The target was the type III secretion chaperone SycN from Candidatus Competibacteraceae.

Target sequence: MNLIDDVLHDFGRHIGIAGLTLDGGTVAGLNFERRGALFFERATDAVLVYLARQTPSHDSAPLERALRCTHYREGHLLPVQAGLLGEDTLVLLARLEERAFSLPVLEKTVTLLTELHDRVAAP

Starting antibody Fv, numbered sequentially along each chain: VH: EVQLVESGGGLVQPGGSLRLSCAASGLTLSNYAMRWVRQAPGKGLEWVSLITDRGKTKYADSVKGRFIISRHNSKNILYLQMNSLRAEDTAVYFCARELRILDPGVWGQGTAVTVSA VL: DIQLTQSPSFLSASVGDRVTITCRASQGVNALLAWYQQKPGRAPKLLIYAVFIRNSGVPSRFSGSGSGTVFTLTISSLQPEDFATYYCQQLVGPPFTFGQGTKLEIK

Co-folded model of the target and the binder:
């Protein structure tokens, strides 16, 4: 019995998705119409939660806004990191300790990453 | 700089055995799930086996009970022990590291296995 | 098991054409779908992962899209070096199945 997979299964069920699990690998994912692509990755004693959205490839302003929004002085519930993949994909990442990984914590984390992405997208 | 290099392929008779090796440099194999994928001549890609970072193994139905995936952590080598080989196991065998969102993975160049009388 | 079916299996096109290859999954694969390019005698090369994320060094003429069970790889302006066989793969869970491949020939 894997606690991480139980939480992921419950999260998927809550949003109408069957079979969300890290079984057989270290990455799982979902694609949302508005929210973006949400990924989960197993790490040592942690689960990494990523939210990814496409941005214009020649524009550094979205990444710069993301770095400001995720600054530790903003008082966020947990540290969030920002990065750019493939020149046109902005990723926001939170690290959740395995022992604190629960459905309420995960739902709050996904909400925070969504809100930060929405702020970054607004000029 | 990250490389996977397969070796140990060759010609073998049906019913024989062969052990493939995948030597890694620039990464620590025990931190990742590793996979074997094969491609028969003129055919598509077929997943063969998985070993997770925690040592759990999985196999395609076509090789289950005959193939054993393993690794030697201090040598940083992935293995595929292939027993009771059949003509349909003739393929190029690739090792590959799992995809991660920030690091999408690595494939080796492949090693050819031919099973014929 | 999740079966992936690519269409078309074979495609002939001219340099400069827009090419679309479709991958249909027998059940939802969420966001864990990858596209590979393979030339004869070579290992597969990862082009797109997570449906739409372009791997480092892949030209911007390659793009991926889709959701649920239907996914596409698009080459916006075909180049001579793009002739190859293309595969999709689901990474949801073992067996990590591949599509049967799409052979693209440049006319």
């Amino acid at each position: 019995m894997n606690l991480i997979d139980d939480v992921l299964h419950d999260f998927g069920r809550h949003i109408g998705i069957a079979g969300l699990t890290l079984d057989g690998g270290t990455v799982a994912g979902l694609n949302f119409e508005r929210r973006g692509a949400l990924f989960f990755e197993r790490a040592t004693d942690a689960v990494l939660v990523y939210l990814a959205r496409q941005t214009p490839s020649h524009d550094s302003a979205p990444l710069e806004r993301a770095l400001r929004c995720t600054h530790y002085r903003e008082g966020h519930l947990l540290p969030v990191q920002a990065g750019l993949l493939g020149e046109d994909t902005l990723v926001l990442l939170a690290r959740l300790e395995e022992r604190a990984f629960s459905l309420p914590v995960l739902e709050k984390t996904v909400t925070l990453l969504t809100e930060l992405h929405d702020r970054v997208a607004a000029p | 700089e990250v490389q996977l290099v397969e070796s140990g392929g060759g010609l073998v008779q049906p019913g024989g055995s062969l052990r493939l090796s995948c030597a890694a440099s620039g990464l620590t194999l025990s931190n990742y799930a590793m996979r074997w994928v094969r491609q028969a001549p003129g055919k598509g890609l077929e997943w063969v086996s998985l070993i997770t970072d925690r040592g759990k193994t999985k196999y395609a139905d076509s090789v289950k009970g005959r193939f054993i995936i393993s690794r030697h952590n201090s040598k940083n080598i992935l293995y595929l022990q292939m027993n009771s080989l059949r003509a349909e196991d003739t393929a190029v065998y690739f090792c590959a590291r799992e995809l991660r969102i920030l690091d999408p993975g690595v494939w080796g160049q492949g090693t050819a296995v031919t099973v014929s009388a | 098991d999740i079966q992936l079916t690519q269409s078309p299996s074979f495609l002939s096109a001219s340099v400069g054409d827009r090419v679309t290859i479709t991958c249909r999954a027998s059940q939802g694969v969420n966001a864990l779908l990858a596209w590979y390019q393979q030339k004869p005698g070579r290992a597969p090369k990862l082009l797109i992962y997570a449906v739409f994320i372009r791997n480092s060094g892949v030209p911007s003429r390659f793009s991926g899209s889709g959701s649920g069970t239907v996914f596409t790889l698009t080459i916006s302006s075909l180049q001579p070096e793009d002739f190859a066989t293309y595969y999709c793969q689901q990474l949801v869970g073992p067996p990590f199945t591949f599509g049967q491949g799409t052979k693209l020939e440049i006319k």

All structures and effects on binding described here were computed, and none was measured experimentally.

The first variant, heavy R54->K/light A50->T, was predicted to be tolerated, and the starting design remained the reference. In CDR-H2, heavy R54 had sat near the like-charged target R42, whereas lysine made no stable contact. Light T50 leaned on target F39 as alanine had. Light I53 gained contact with F39 while light L32 lost it, so the changes may have balanced out.

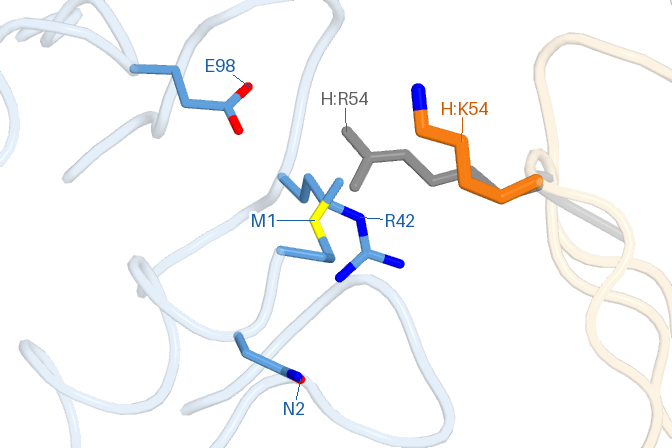
Heavy R54->K near target R42, with the old side chain gray, the new one orange and target residues blue. In every panel, a dashed line is a polar contact in that particular model; some don't hold up in repeat predictions, and the text doesn't count them.

Light G93->R/F96->H came out ahead in the prediction and became the reference. In CDR-L3, position 93 made no lasting target contact before or after, and position 96 only grazed target G24 either way. Heavy R100, however, gained packing on target V27 and a salt bridge to target E41. Any benefit was probably indirect and could not be assigned to either swap.

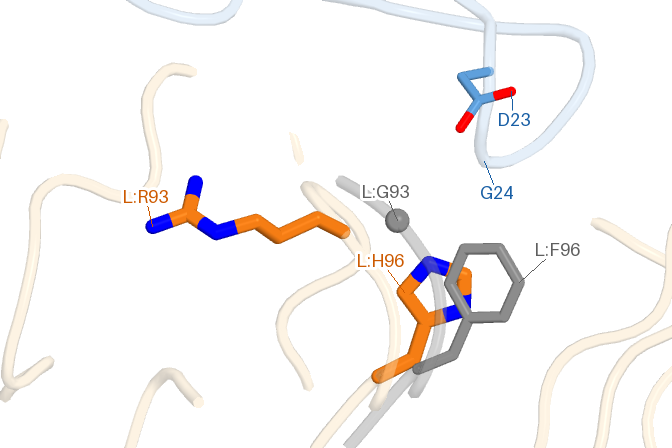
Light G93->R/F96->H with target D23 and G24.

Predicted affinity was lower for heavy R54->L/light A31->Y. Leucine removed the like-charge pairing with target R42 but also most of the packing against it. In CDR-L1, light A31 had fitted against target G29, L30, N31 and F39, and tyrosine kept only L30 and N31. The ring may have been too bulky for this spot, though either swap could have been responsible.

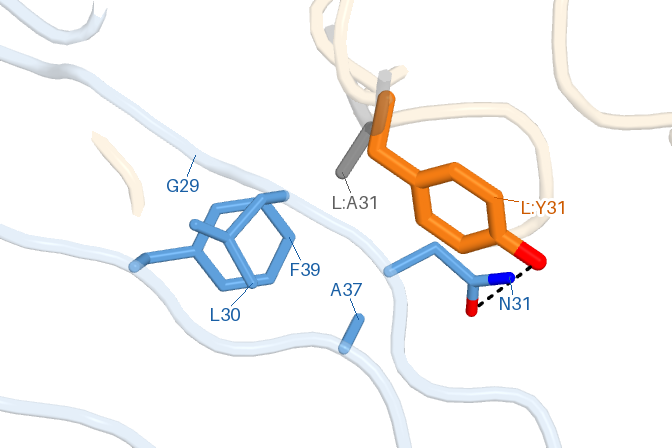
Light A31->Y beside target G29, L30, N31 and F39.

Heavy L50->S/R54->K had a negative predicted effect. Serine gave up the leucine's faint contact with target G24, lysine hardly reached target R42, and heavy R100 lost its contacts with target T26 and V27. Since the lysine had been tolerated in an earlier pairing, suspicion fell on the serine, perhaps through weaker support for neighboring loops.

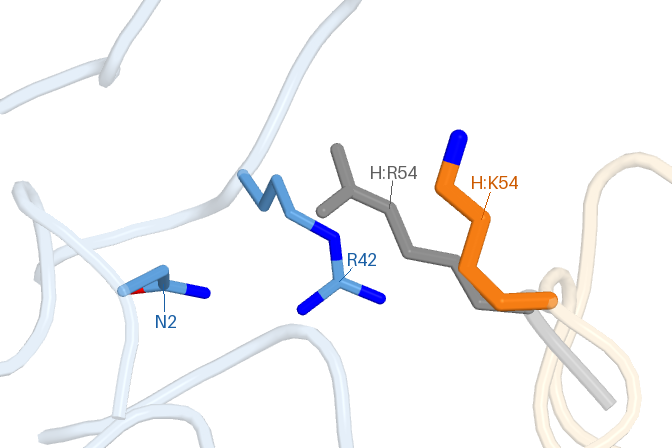
Heavy R54->K with target N2 and R42.

Light R54->Y was predicted to be severely damaging. This CDR-L2 arginine had formed a salt bridge with target D88 and a hydrogen bond to the backbone of target G86. Tyrosine made neither and merely brushed target Q54. The acidic target loop appeared to need a long, positively charged partner.

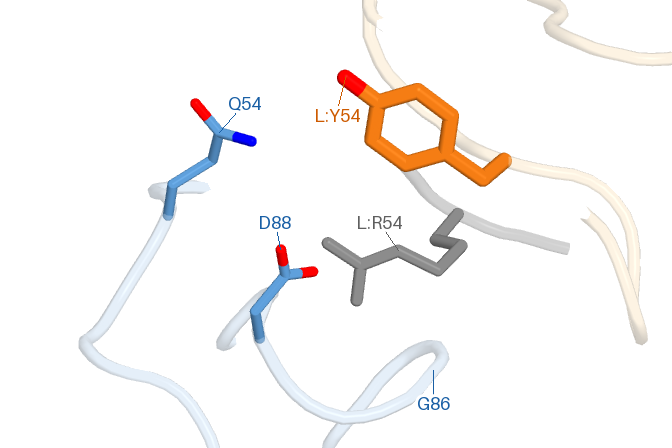
Light R54->Y with target Q54, G86 and D88.

Heavy L102->N/light L32->G fell far behind in the prediction. In CDR-H3, asparagine traded the leucine's packing on target Y50 and L85 for a hydrogen bond to Y50. Glycine abandoned the contacts of light L32 with target V27, A28 and F39. Both swaps stripped nonpolar surface from the target's strands, a loss that the new hydrogen bonding apparently could not repay.

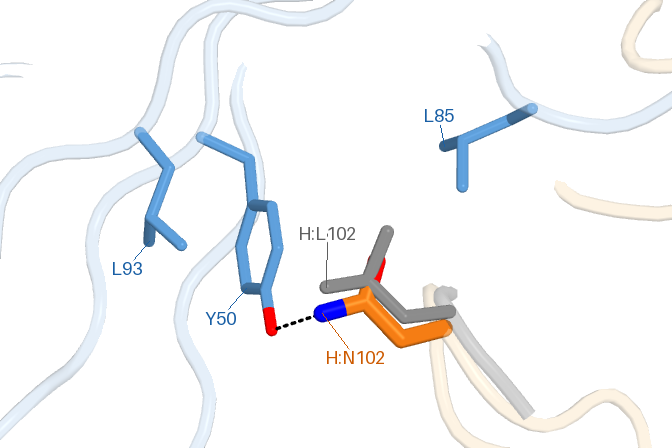
Heavy L102->N with target Y50, L85 and L93.

For heavy R100->S/light L32->F, predicted affinity was much lower. Serine was too short to keep the arginine's salt bridge with target E41 or its hydrogen bond to target T26. Phenylalanine held on to target V27 and F39 but lost A28. Heavy E98 also let go of T26, and this variant alone could not apportion the damage.

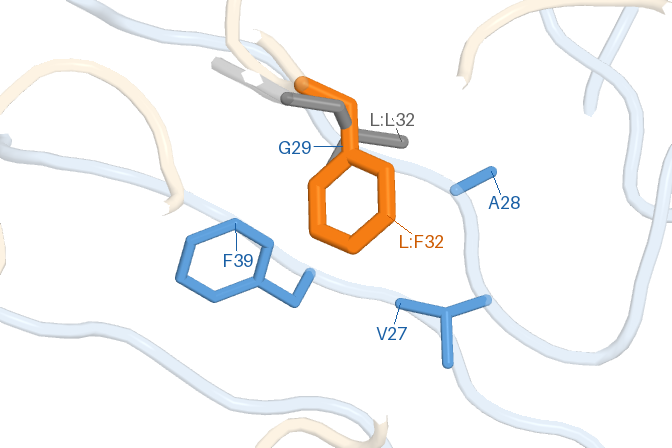
Light L32->F with target V27, A28, G29 and F39.

The single swap heavy D53->P was predicted to be damaging. The CDR-H2 aspartate had packed on target T26 and formed a salt bridge with target R42. Proline kept only the packing, which suggested that the charge pair mattered, although proline may also have strained the loop.

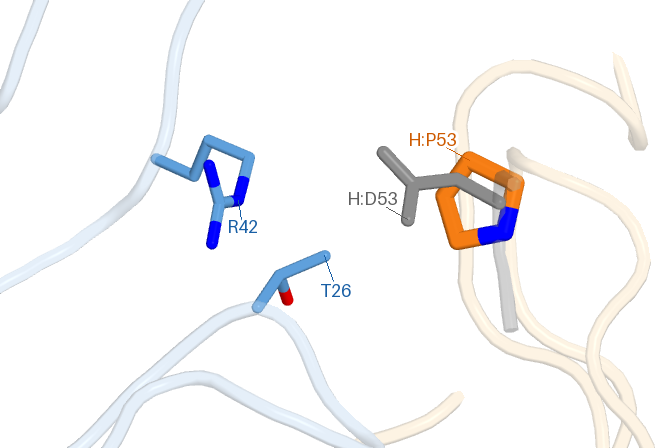
Heavy D53->P with target T26 and R42.

On its own, light L32->F had a strongly negative predicted effect. The ring kept the leucine's contacts with target V27, A28 and F39 and added G29, so local contacts did not explain the result. Elsewhere, hydrogen bonds from heavy R100 to target T26 and from light R54 to target G86 disappeared, hinting that the larger side chain shifted the antibody. This swap could have accounted for much of the preceding loss with heavy R100->S.

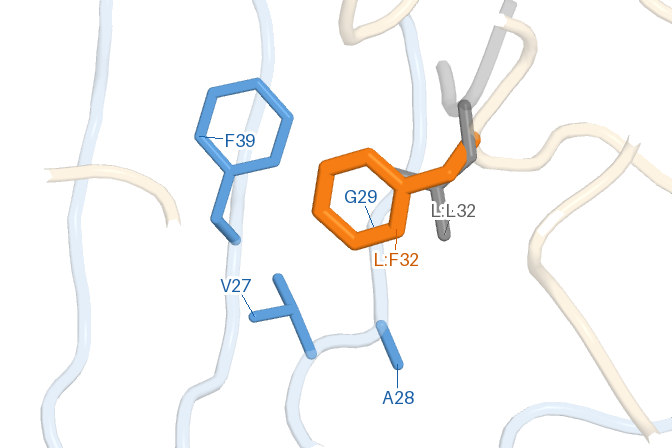
Light L32->F against target V27, A28, G29 and F39.

Light L32->F/F52->V also came out far behind in the prediction. Light F52 had covered target A37, A52, Q54 and T89, a patch that valine would struggle to span. The variant could not be placed reliably on the target, so its contacts were unknown. With light L32->F already costly alone, the valine's own effect remained open.

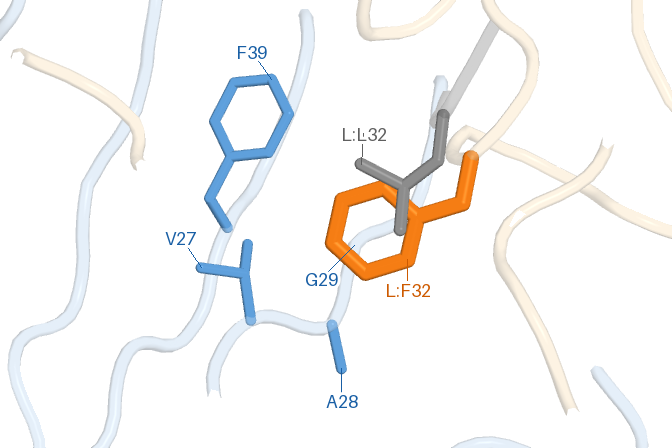
Light L32->F shown with target V27, A28, G29 and F39.

The predicted effect of heavy E98->R/light R54->T was strongly negative. Heavy E98 in CDR-H3 had packed against and hydrogen-bonded to target T26, while light R54 had engaged target G86 and D88. No trustworthy model of the complex emerged. Losing the light arginine again was a plausible cause, but the charge reversal at heavy 98 could have contributed.

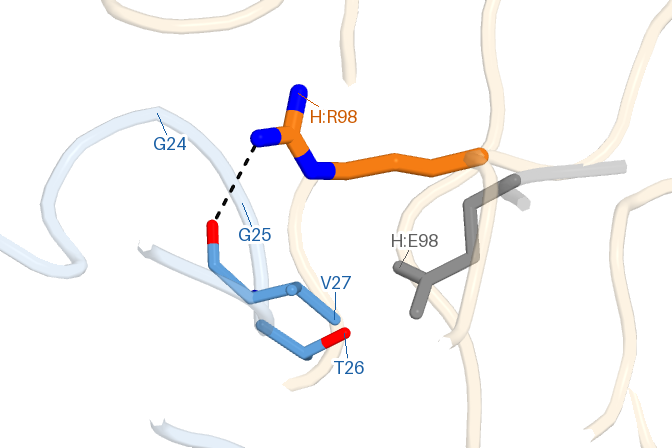
Heavy E98->R with target G24, G25, T26 and V27.

Heavy D53->E lowered predicted affinity. Despite keeping the charge, glutamate lost the salt bridge to target R42 and scarcely met target T26. Heavy E98 and R100 lost their hydrogen bonds to T26 as well. Together with the proline result, this suggested that the site needed both the charge and the short reach of aspartate.

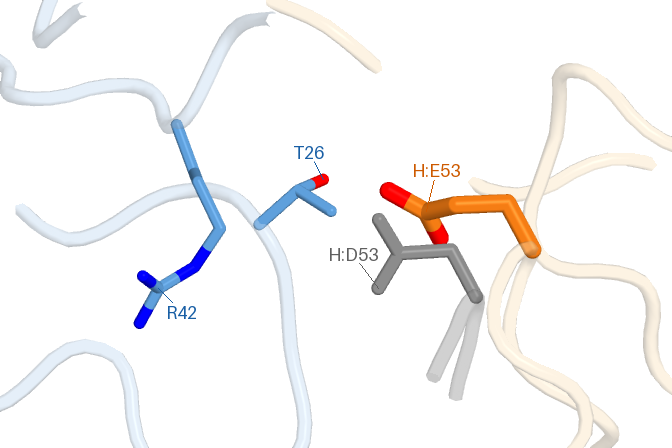
Heavy D53->E with target T26 and R42.

Light F52->W/I53->R was predicted to be highly damaging. Light F52 had rested on the patch around target A37 and Q54, and light I53 on target L85 and T89. A larger ring and a new charge might each have disrupted this largely nonpolar fit, but the modelled complex was too uncertain to show how.

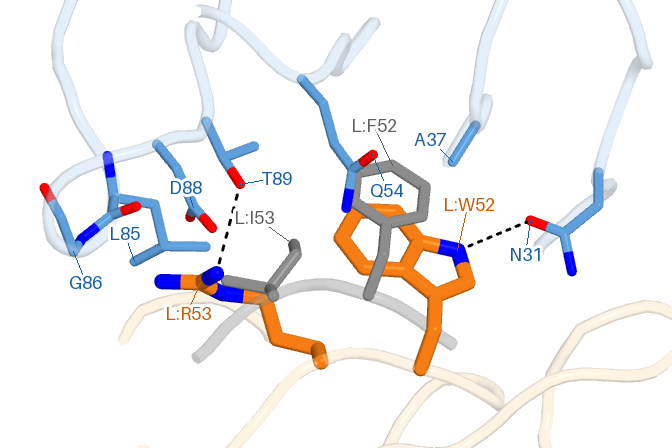
Light F52->W/I53->R with target A37, Q54, L85 and T89.

Heavy K58->Y was predicted to be advantageous and joined the reference. The CDR-H2 lysine had only skimmed target D23 in the previous reference. Tyrosine hydrogen-bonded to D23 and packed on target G24. Glycine leaves the backbone exposed, which probably suited a flat ring with a polar tip better than a flexible charged chain.

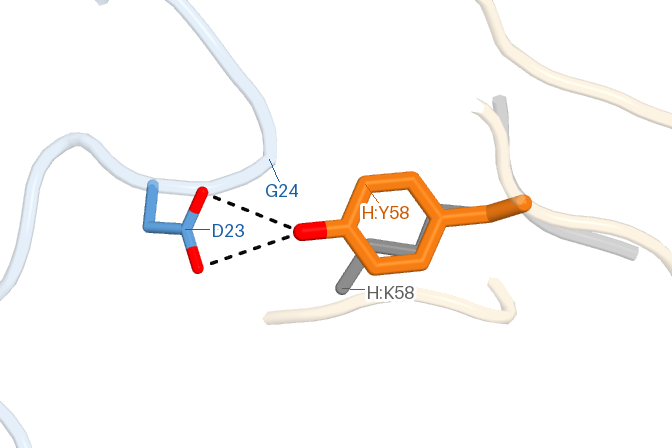
Heavy K58->Y with target D23 and G24.

Predicted affinity was higher with heavy R54->Y/L102->R, and both swaps were carried forward. Tyrosine kept the packing on target R42 without the like-charge pairing. Heavy R102 preserved the leucine's contacts with target Y50 and L85, reached target L93 and hydrogen-bonded to Y50. Unlike the earlier asparagine, it supplied that bond without sacrificing packing, presumably thanks to its long aliphatic stem. Neither swap was tested alone, so the credit could not be divided.

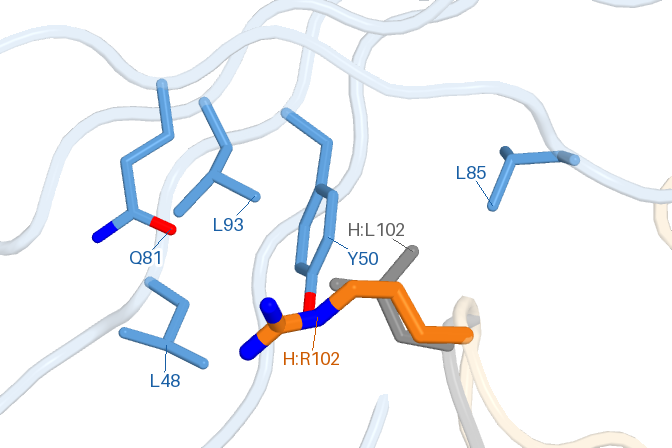
Heavy L102->R with target Y50, L85 and L93.

Light N55->G/H96->D came out behind in the prediction and was not kept. Light N55 had lain loosely against target G86 and E87, and light H96 against target G24, and neither replacement held a contact. Heavy I101 and R102 also lost their packing on target L85. These peripheral positions may have helped seat the loops, though their separate roles were unresolved.

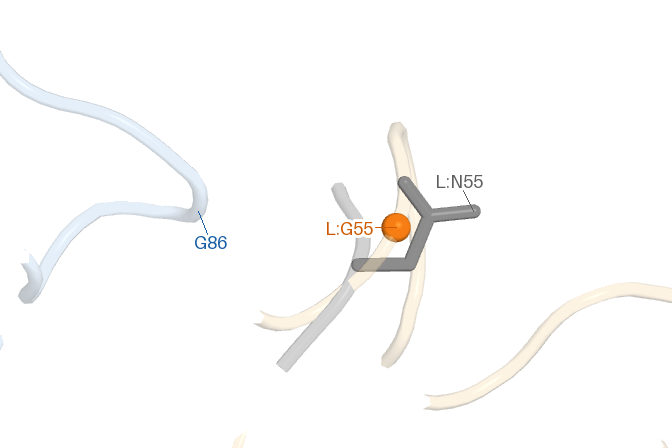
Light N55->G near target G86.

The best design overall carried heavy R54->Y/K58->Y/L102->R and light G93->R/F96->H. Its interface was modelled with confidence, and its predicted affinity was far higher than that of the starting design.

Final sequence: VH: EVQLVESGGGLVQPGGSLRLSCAASGLTLSNYAMRWVRQAPGKGLEWVSLITDYGKTYYADSVKGRFIISRHNSKNILYLQMNSLRAEDTAVYFCARELRIRDPGVWGQGTAVTVSA VL: DIQLTQSPSFLSASVGDRVTITCRASQGVNALLAWYQQKPGRAPKLLIYAVFIRNSGVPSRFSGSGSGTVFTLTISSLQPEDFATYYCQQLVRPPHTFGQGTKLEIK

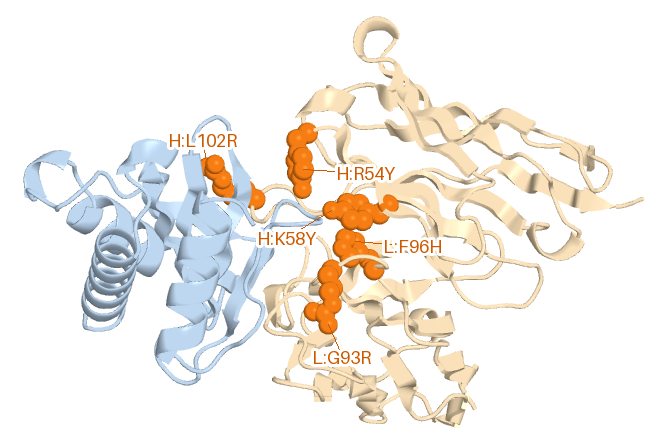
The final complex, with the target pale blue, the binder pale orange and side chains that differ from the start as orange spheres.

Overall, the predictions favored closely fitted nonpolar side chains over the target's strands. Light L32 and heavy I101 covered target V27 and F39, a small light A31 lay against target G29 and L30, and light F52 and I53 covered target A37, Q54, L85 and T89. Heavy R102 combined packing with a hydrogen bond at target Y50.

Around that core, the predictions favored arginine at light 54 for target D88, a long side chain such as heavy R100 beside target T26 and E41, and tyrosine at heavy 58 for target D23 and G24, with heavy K56 also pairing with D23. Near target R42, they favored a short acid at heavy 53 and, less certainly, a neutral aromatic ring at heavy 54.

The clearest swaps to avoid were phenylalanine at light 32, tyrosine in place of light R54, and proline or glutamate at heavy 53. Paired swaps also cautioned against stripping nonpolar contacts or adding bulk at light 31, 52 and 53. Keeping a residue's charge or adding a contact did not by itself preserve predicted affinity, since length and shape appeared to matter too.